# Side-chain chemistry at the interface of a minibinder and a bacterial regulatory protein

This site asks a binder to cover nonpolar helical surfaces while accommodating the charged side chains and exposed loop backbone around them. Burying hydrocarbon is favorable, but burying a polar group without a partner is costly. The target is a putative L-lactate dehydrogenase operon regulatory protein from *Methylobrevis pamukkalensis*, possibly one domain of it, and the binder has 65 residues and three helices.

Target sequence: MPAERTETPPTLRVFACEAIRKLISEMDIYGDTGDIRLDERELAAELGVSRTPIREALCVLAREGLVRSIARTGFFVERKSRGEIVEMICALASLEAMAARLAARNALDEDLEALADVFRDLDAEDADDLDAYSDANLRFHQEILRLGGNAVIGNMTRA

Starting binder: MPLDSLIYYFLKGFAKKDSAKKIKKVLKIDRSYVFAALLLDDDGDEEAVVEAAEEFVEAIAEALK

The predicted pose of the binder on its target:
Amino acid sequence: MPAERTETPPTLRVFACEAIRKLISEMDIYGDTGDIRLDERELAAELGVSRTPIREALCVLAREGLVRSIARTGFFVERKSRGEIVEMICALASLEAMAARLAARNALDEDLEALADVFRDLDAEDADDLDAYSDANLRFHQEILRLGGNAVIGNMTRA
Amino acid sequence: MPLDSLIYYFLKGFAKKDSAKKIKKVLKIDRSYVFAALLLDDDGDEEAVVEAAEEFVEAIAEALK
Repeated sequence: MPAERTETPPTLRVFACEAIRKLISEMDIYGDTGDIRLDERELAAELGVSRTPIREALCVLAREGLVRSIARTGFFVERKSRGEIVEMICALASLEAMAARLAARNALDEDLEALADVFRDLDAEDADDLDAYSDANLRFHQEILRLGGNAVIGNMTRA
Repeated sequence: MPLDSLIYYFLKGFAKKDSAKKIKKVLKIDRSYVFAALLLDDDGDEEAVVEAAEEFVEAIAEALK
């Protein structure tokens, strides 16, 4: 008798999203100057699913900003210039600074102290692992947003 | 998906052409700005916050150049 299953498998769209996100994360998107097309039929064949969950996944990724949807042309990997990234950082930092001010006034002192320790640990790490460094940095920023307690700011900082 | 994650994805793409040290500097400037806002006294020097924002924009742009 097979063992009892305790989990429902993810939807094909969720599977396709994660698989395509992984493929995109492994690309050198600034290596060539040409657009990088995401072919629905090729992705469907590669992932062993029909085109419908692939198209749905590509639409989700386009909303998130990893993919660009061009009507009647298709889906492409999104690319941002250095200037565009500076603009994104500045806009997001403004919202996160306000969240930090709210956290300073509203959060428990022990939560604020723990947050400052995380920031200190980030500076102490000289690891060559950029992924680990950026993941720790993400946790710091997400905790600031949480402690700030303003749901509107939280929404504005998510795709 | 947090927008920070999207920014870090694009920044890590630049690391293949730029040094990881340069990208870490950008991340450090960004979080130092947010951390400074966290520590700002409630007696409130809002003029200092505005001036810090101007310096922050210039520092990020220069670091990512």

All structures and binding changes described here are computational predictions, not observations. Each mutant is built from, and compared with, the best design so far, called the incumbent. Mutations are always in the binder, and the partners named for a binder residue belong to the target.

## Contacts of the first two helices

The first mutant changes lysine 24 to methionine. In helix 2, the lysine hydrogen-bonds to the backbone of the target's Ala127 and rests against Leu130 and Tyr133. Under this mutation, the interface is predicted to become far weaker, and the starting design stands. No reliable complex emerges. Methionine cannot donate that hydrogen bond, which may matter in this background.

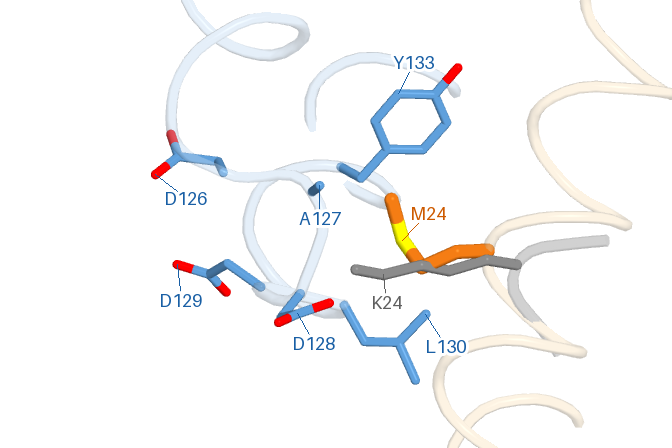
Lysine 24 to methionine near the target's Ala127, Leu130 and Tyr133, with the old side chain gray, the new one orange and target residues blue. Only one of the repeated predictions is pictured each time, with dashes for its possible hydrogen bonds; some don't hold up in repeat predictions, and the text doesn't count them.

Aspartate 4 to tyrosine is paired with serine 5 to tyrosine in helix 1. The aspartate touches the target's Leu92 and His141, near the like-charged Glu96; the serine grazes Leu138. There is reason to expect that the pair weakens binding, so it is dropped. Tyr4 hydrogen-bonds to Glu96 and Tyr5 reaches Arg21, Leu66 and Leu138, but the binder's Asp42 loses its salt bridge to the target's Arg101. The added bulk may shift the binder, offsetting local gains.

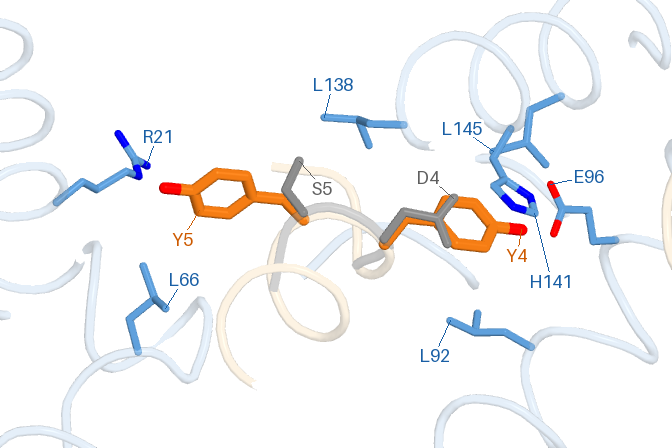
Aspartate 4 to tyrosine and serine 5 to tyrosine, with the target's Arg21, Glu96, Leu138 and His141.

The binder is next changed by tyrosine 33 to glycine, at a helix 2 position that lies against the target's Ala93. What follows for predicted binding is severe impairment. Glycine makes no lasting contact, and several contacts near the binder's N-terminus disappear. Removing the ring probably both uncovers nonpolar surface and loosens the helix.

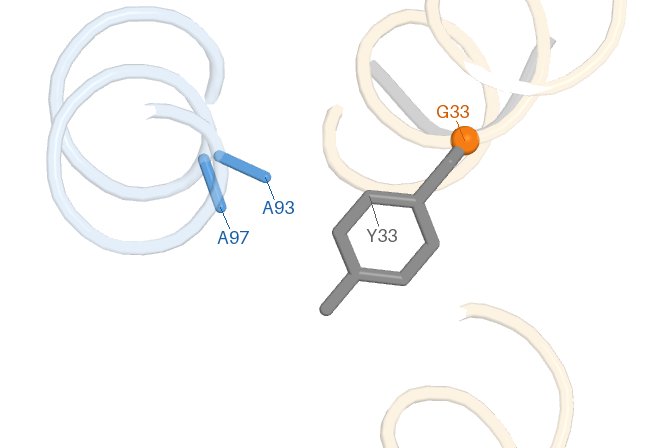
Tyrosine 33 to glycine beside the target's Ala93 and Ala97.

Serine 5 to leucine comes with leucine 40 to valine. The serine skims the target's Leu138, while Leu40, in a loop, hydrogen-bonds through its backbone to Arg101. Predicted binding deteriorates sharply versus the incumbent. The complex cannot be placed with confidence, so crowding at position 5 cannot be distinguished from a disturbed loop.

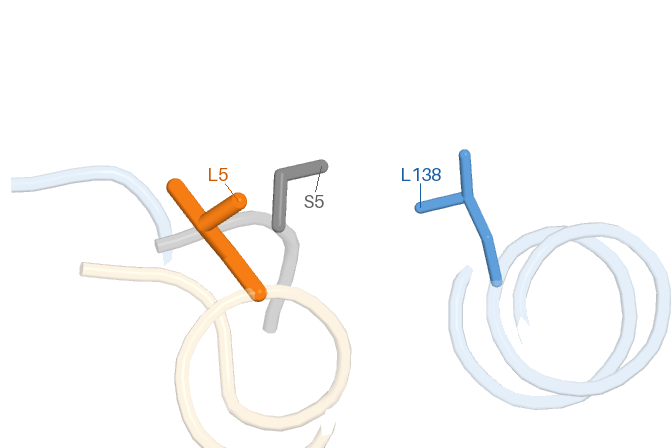
Serine 5 to leucine beside the target's Leu138.

## Nonpolar surfaces and helix geometry

Leucine 64 to alanine shortens a helix 3 residue that touches the target's Arg82 and Ile85 and makes a backbone hydrogen bond to Arg82. With alanine, the modelled interface becomes much weaker. No dependable arrangement is found. Since alanine retains the backbone groups, lost side-chain packing is the likelier cause.

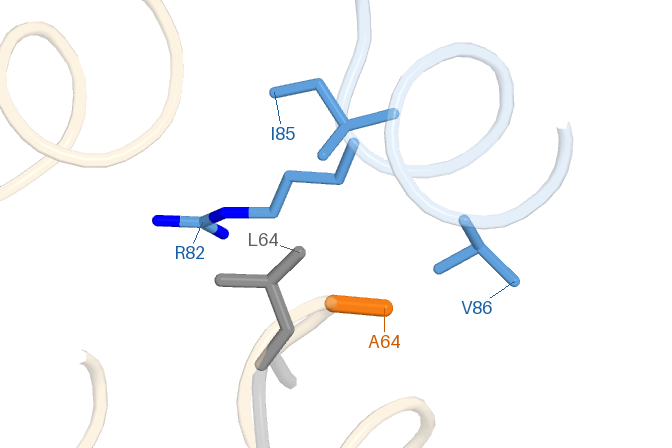
Leucine 64 to alanine near the target's Arg82, Ile85 and Val86.

Isoleucine 7 to threonine alters a helix 1 residue nestled against the target's Met88, Ile89 and Leu92. The expectation is that this makes binding far weaker. Threonine keeps Met88 and Ile89 but loses Leu92, and the binder's Met1 loses its backbone hydrogen bond to the target's Ala159. A smaller side chain bearing a hydroxyl probably suits this greasy patch poorly.

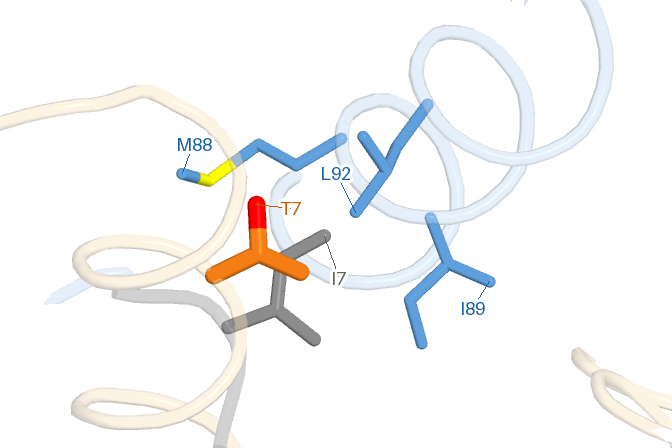
Isoleucine 7 to threonine against the target's Met88, Ile89 and Leu92.

Another mutant combines phenylalanine 10 to tyrosine with leucine 38 to alanine. Phe10 sits among the target's Ile29, Glu78, Arg79, Lys80 and Ile85, and Leu38 meets Ala100, Ala104, Leu115 and Ile144. The computed consequence is a large impairment, with no trustworthy complex. Either a buried hydroxyl or a cavity left by alanine could be responsible.

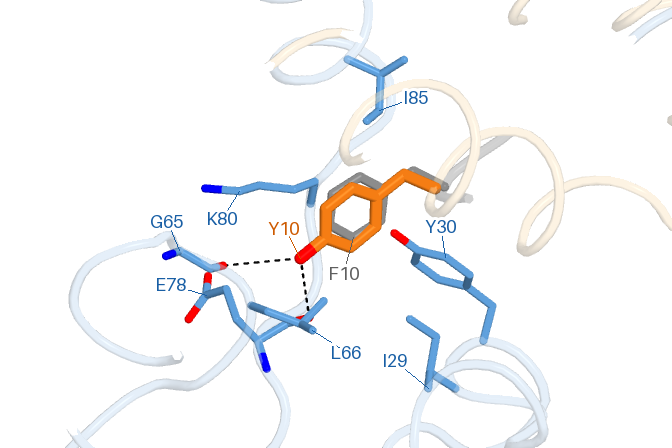
Phenylalanine 10 to tyrosine among the target's Ile29, Glu78, Lys80 and Ile85.

Lysine 28 to proline falls within helix 2, where the lysine only brushes the target's Asp123 and Tyr133. Binding is predicted to fall far below the incumbent's, and the docking is uncertain. Proline lacks the amide hydrogen that a helix needs, so it plausibly distorts the scaffold supporting neighboring contacts.

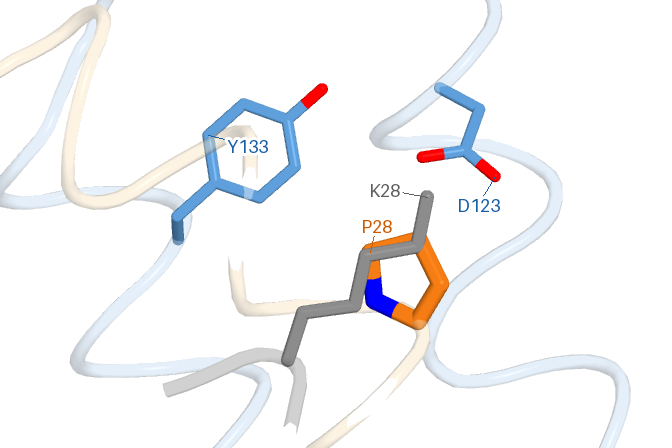
Proline in place of lysine 28, near the target's Asp123 and Tyr133.

Phenylalanine 10 to leucine is combined with valine 34 to isoleucine. Phe10 occupies the pocket between the target's Ile29 and Ile85; Val34 touches Glu96, Phe140, His141 and Ile144. Under these mutations, the interface is expected to weaken greatly, and the starting design remains the incumbent. No credible complex forms. Both replacements are nonpolar, which suggests that shape matters at one or both positions.

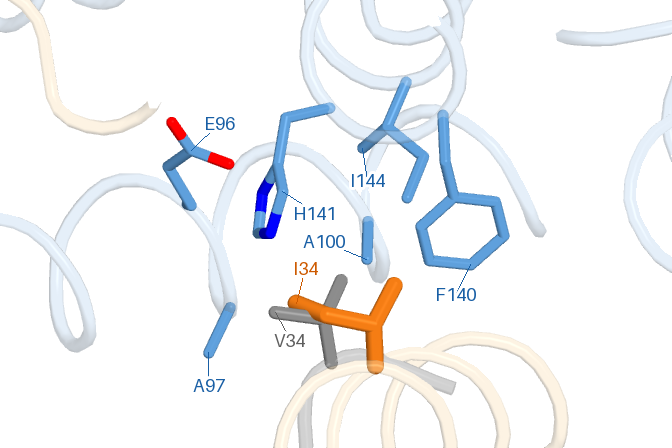
Valine 34 to isoleucine beside the target's Glu96, Phe140, His141 and Ile144.

## The third helix and its neighbors

Valine 49 to glutamine changes a helix 3 residue with no persistent target contact. There is reason to expect much stronger binding, and this mutant becomes the incumbent. Glutamine makes no steady contact either. Elsewhere, the binder's Lys28 replaces its Arg31 as salt-bridge partner of the target's Asp123, and Arg31 hydrogen-bonds to the target's Asn137, while Val34 and Leu38 shed some packing. The contacts do not readily explain the gain; glutamine's greater helix preference may contribute.

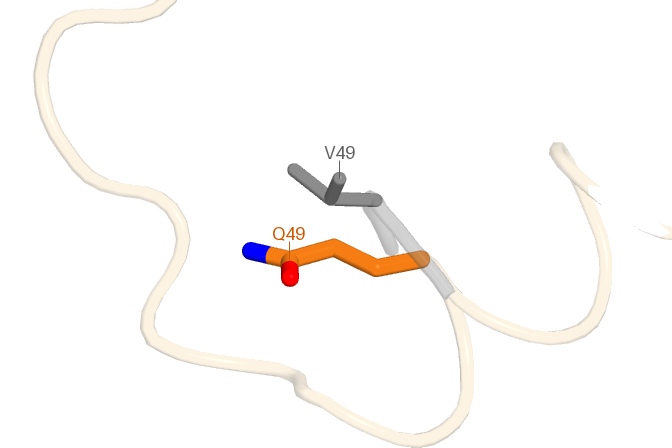
Valine 49 to glutamine, with no target residue close enough to be drawn.

The binder is then changed by alanine 53 to threonine, also in helix 3 and without a regular target partner. What follows in the prediction is no net effect, and alanine is retained. Threonine likewise stays clear of the target, which may explain the tolerance.

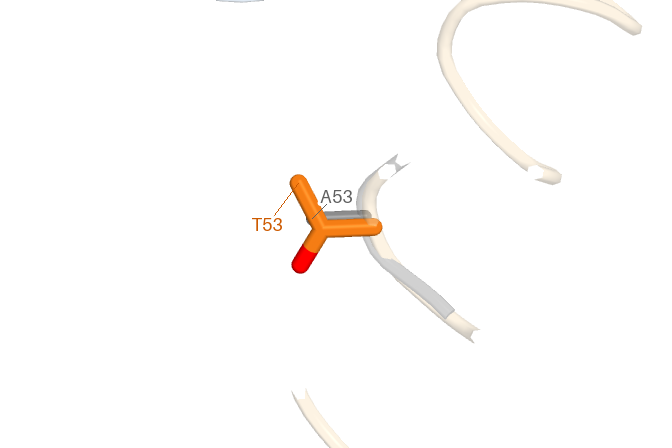
Alanine 53 to threonine, with no target residue near enough to show.

Arginine 31 to tyrosine accompanies leucine 64 to arginine. Arg31, in helix 2, lies along the target's Phe119, Leu122 and Phe140, hydrogen-bonding to Tyr133, Asn137 and the Leu122 backbone. Leu64 adjoins Arg82 and Ile85. Modelled binding deteriorates steeply, leaving no well-defined complex. Tyrosine probably cannot reproduce arginine's network, and Arg64 would bring like charge toward the target's Arg82; either could suffice.

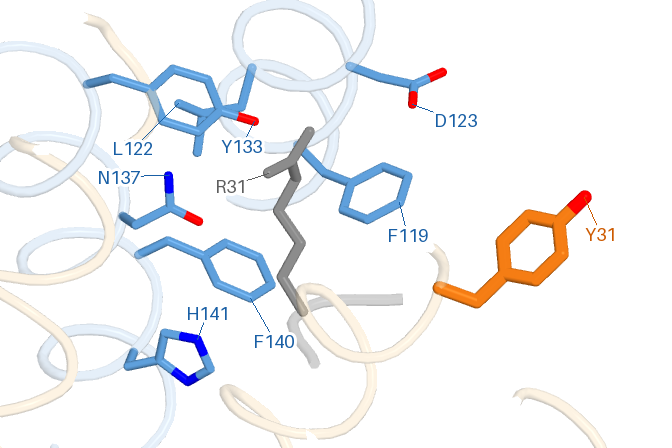
Arginine 31 to tyrosine, laid onto the earlier design's pose, with the target's Phe119, Tyr133, Asn137 and Phe140.

## Target loops and adjoining helices

Glycine 13 to glutamine is made together with lysine 24 to methionine. Gly13, in helix 1, scarcely reaches the target's Tyr30; Lys24 contacts Leu130, Tyr133 and the Ala127 backbone. Under this pair, the interface is predicted to become stronger, and both mutations are carried forward. Gln13 hydrogen-bonds to the backbone of the target's Ile24, Met27 and Ile29 and leans on Ile29 and Tyr30. Met24 lies against Ala127, Leu130 and Tyr133. Satisfying exposed backbone is a plausible benefit, given methionine's earlier result alone. However, the background now includes Gln49, so neither mutation's share is established.

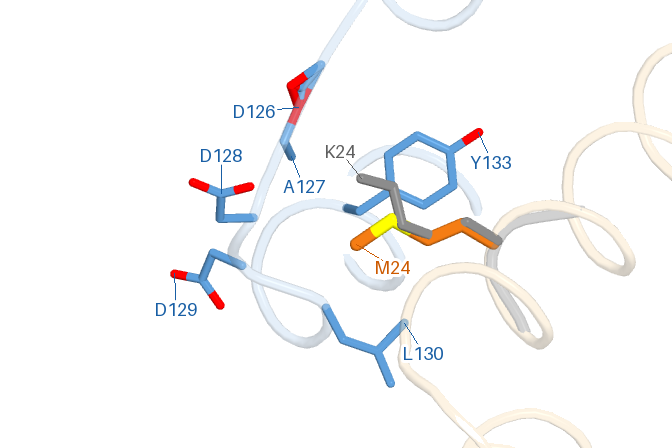
Lysine 24 to methionine beside the target's Ala127, Leu130 and Tyr133.

Leucine 11 to valine is paired with valine 34 to histidine. Leu11 touches the target's Ile85, and Val34 meets Ala93, Glu96, His141 and Ile144. These changes are expected to make binding far weaker and are discarded. Val11 only grazes Ile85 and Ile89. His34 gains a hydrogen bond to the Ala93 backbone and reaches Ala97 and Phe140, but leaves Ile144. Thinner packing at position 11 or a polar ring in a confined space may outweigh these additions.

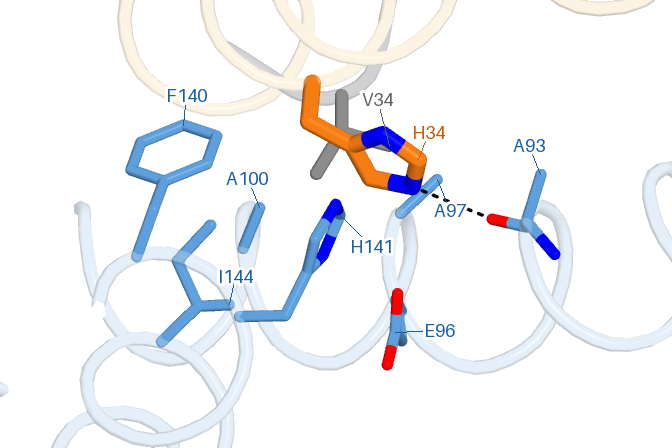
Valine 34 to histidine among the target's Ala93, Glu96, Phe140 and His141.

Helix 2 next receives lysine 22 to arginine and leucine 27 to glutamate. Lys22 is near the target's like-charged Arg82, while Leu27 covers Tyr133 and Ser134. The predicted result is heavy impairment, without a convincing complex. Arginine preserves the repulsion and glutamate puts charge where hydrocarbon lay. The latter seems more disruptive, though it is not tested alone.

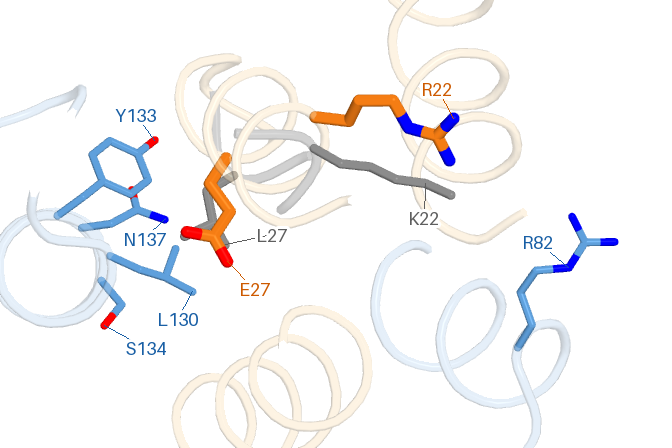
Lysine 22 to arginine and leucine 27 to glutamate, with the target's Arg82, Tyr133 and Ser134.

## Along the first helix

Leucine 3 to isoleucine affects a residue lying along the target's Thr157, Arg158 and Ala159, with a backbone hydrogen bond to Thr157. Predicted binding holds steady versus the incumbent, which is kept. Isoleucine preserves that bond and trades Ala159 for Leu92, apparently an even exchange.

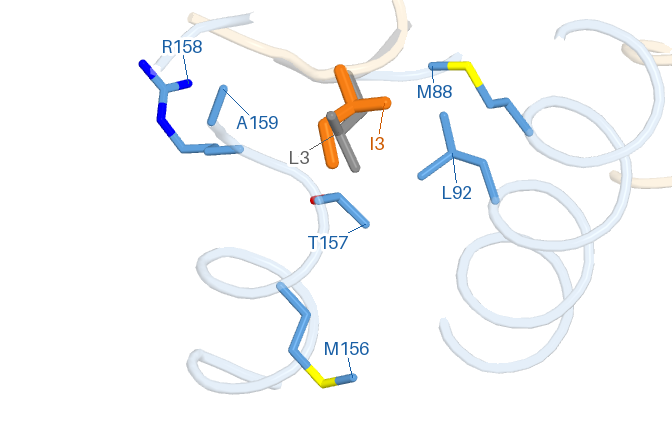
Leucine 3 to isoleucine near the target's Leu92, Thr157, Arg158 and Ala159.

Leucine 6 to isoleucine reshapes a side chain touching the target's Gly65, Leu66 and Met88. The computed interface becomes neither stronger nor weaker, so leucine stays. Isoleucine touches Glu64 instead, and new contacts from the binder's Met1, Leu3 and Tyr9 may compensate.

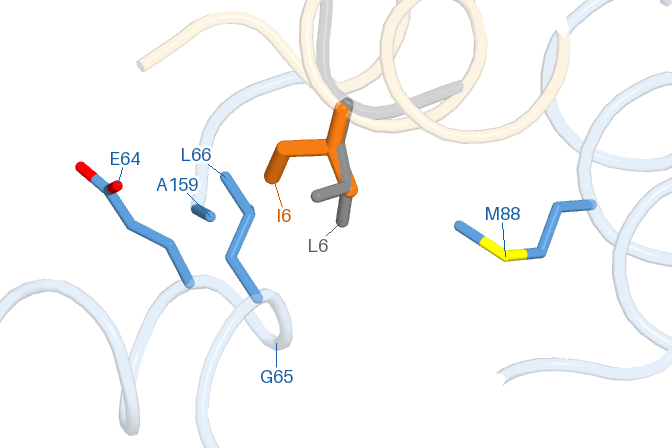
Leucine 6 to isoleucine near the target's Glu64, Gly65, Leu66 and Met88.

Glutamine 13 to tyrosine replaces the amide bonded to the backbone of the target's Ile24, Met27 and Ile29. There is reason to expect far weaker binding, and glutamine is retained. No secure placement results. Since glycine is accommodated here, lost hydrogen bonds alone seem insufficient, and the rigid ring probably also crowds the loop.

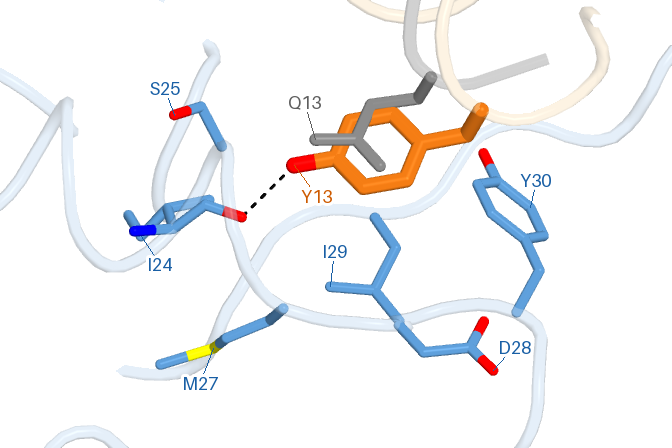
Glutamine 13 to tyrosine beside the target's Ile24, Met27, Ile29 and Tyr30.

The binder is changed by tyrosine 8 to phenylalanine and leucine 27 to phenylalanine. Tyr8 touches the target's Ser134, Asn137 and Leu138 and hydrogen-bonds to Asn137; Leu27 rests on Tyr133 and Ser134. No net effect on binding is predicted, and the incumbent stands. Phe8 loses the hydrogen bond and Ser134 but reaches His141, while Phe27 adds Asn137. New packing may balance the losses.

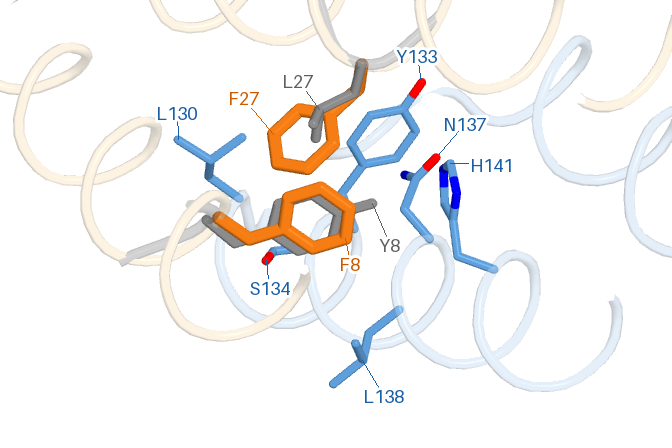
Tyrosine 8 to phenylalanine and leucine 27 to phenylalanine, with the target's Tyr133, Asn137, Leu138 and His141.

## The interface as a whole

The best design carries valine 49 to glutamine, glycine 13 to glutamine and lysine 24 to methionine. Its interface is confidently modelled, and its predicted binding far exceeds that of the starting design.

Final binder: MPLDSLIYYFLKQFAKKDSAKKIMKVLKIDRSYVFAALLLDDDGDEEAQVEAAEEFVEAIAEALK

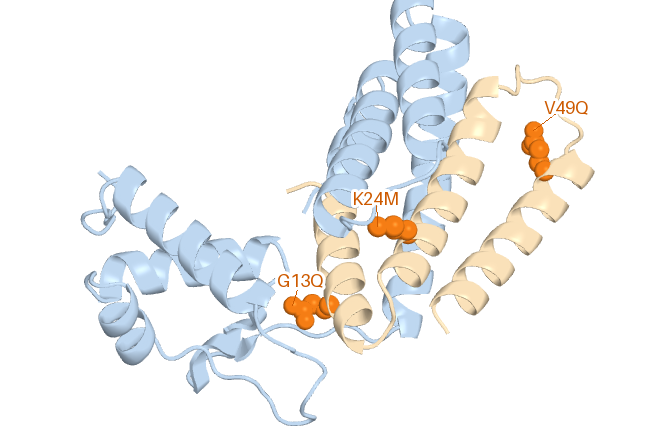
The final complex, with the target pale blue, the binder pale orange and side chains that differ from the start as orange spheres.

The predictions favor substantial nonpolar side chains against the target's helix from Arg82 to Ala93, supplied by the binder's Ile7, Tyr33 and Leu64. They also favor keeping its Phe10, Leu11, Val34 and Leu38, although that evidence comes from paired mutations. Binder position 27 appears to suit leucine or phenylalanine, and positions 3 and 6 accept either leucine or isoleucine.

Polar groups are favored where they find partners: the binder's Gln13 at the target's loop backbone, and its Arg31 at the target's Tyr133 and Asn137. Met24 is supported only alongside Gln13 and Gln49, and Gln49 itself appears to act indirectly.

The predictions argue against trimming the nonpolar anchors, placing proline or glycine in the contact region of helix 2, and putting tyrosine at position 13. More tentatively, they disfavor bulk at positions 4 and 5 and charge at positions 27 and 64.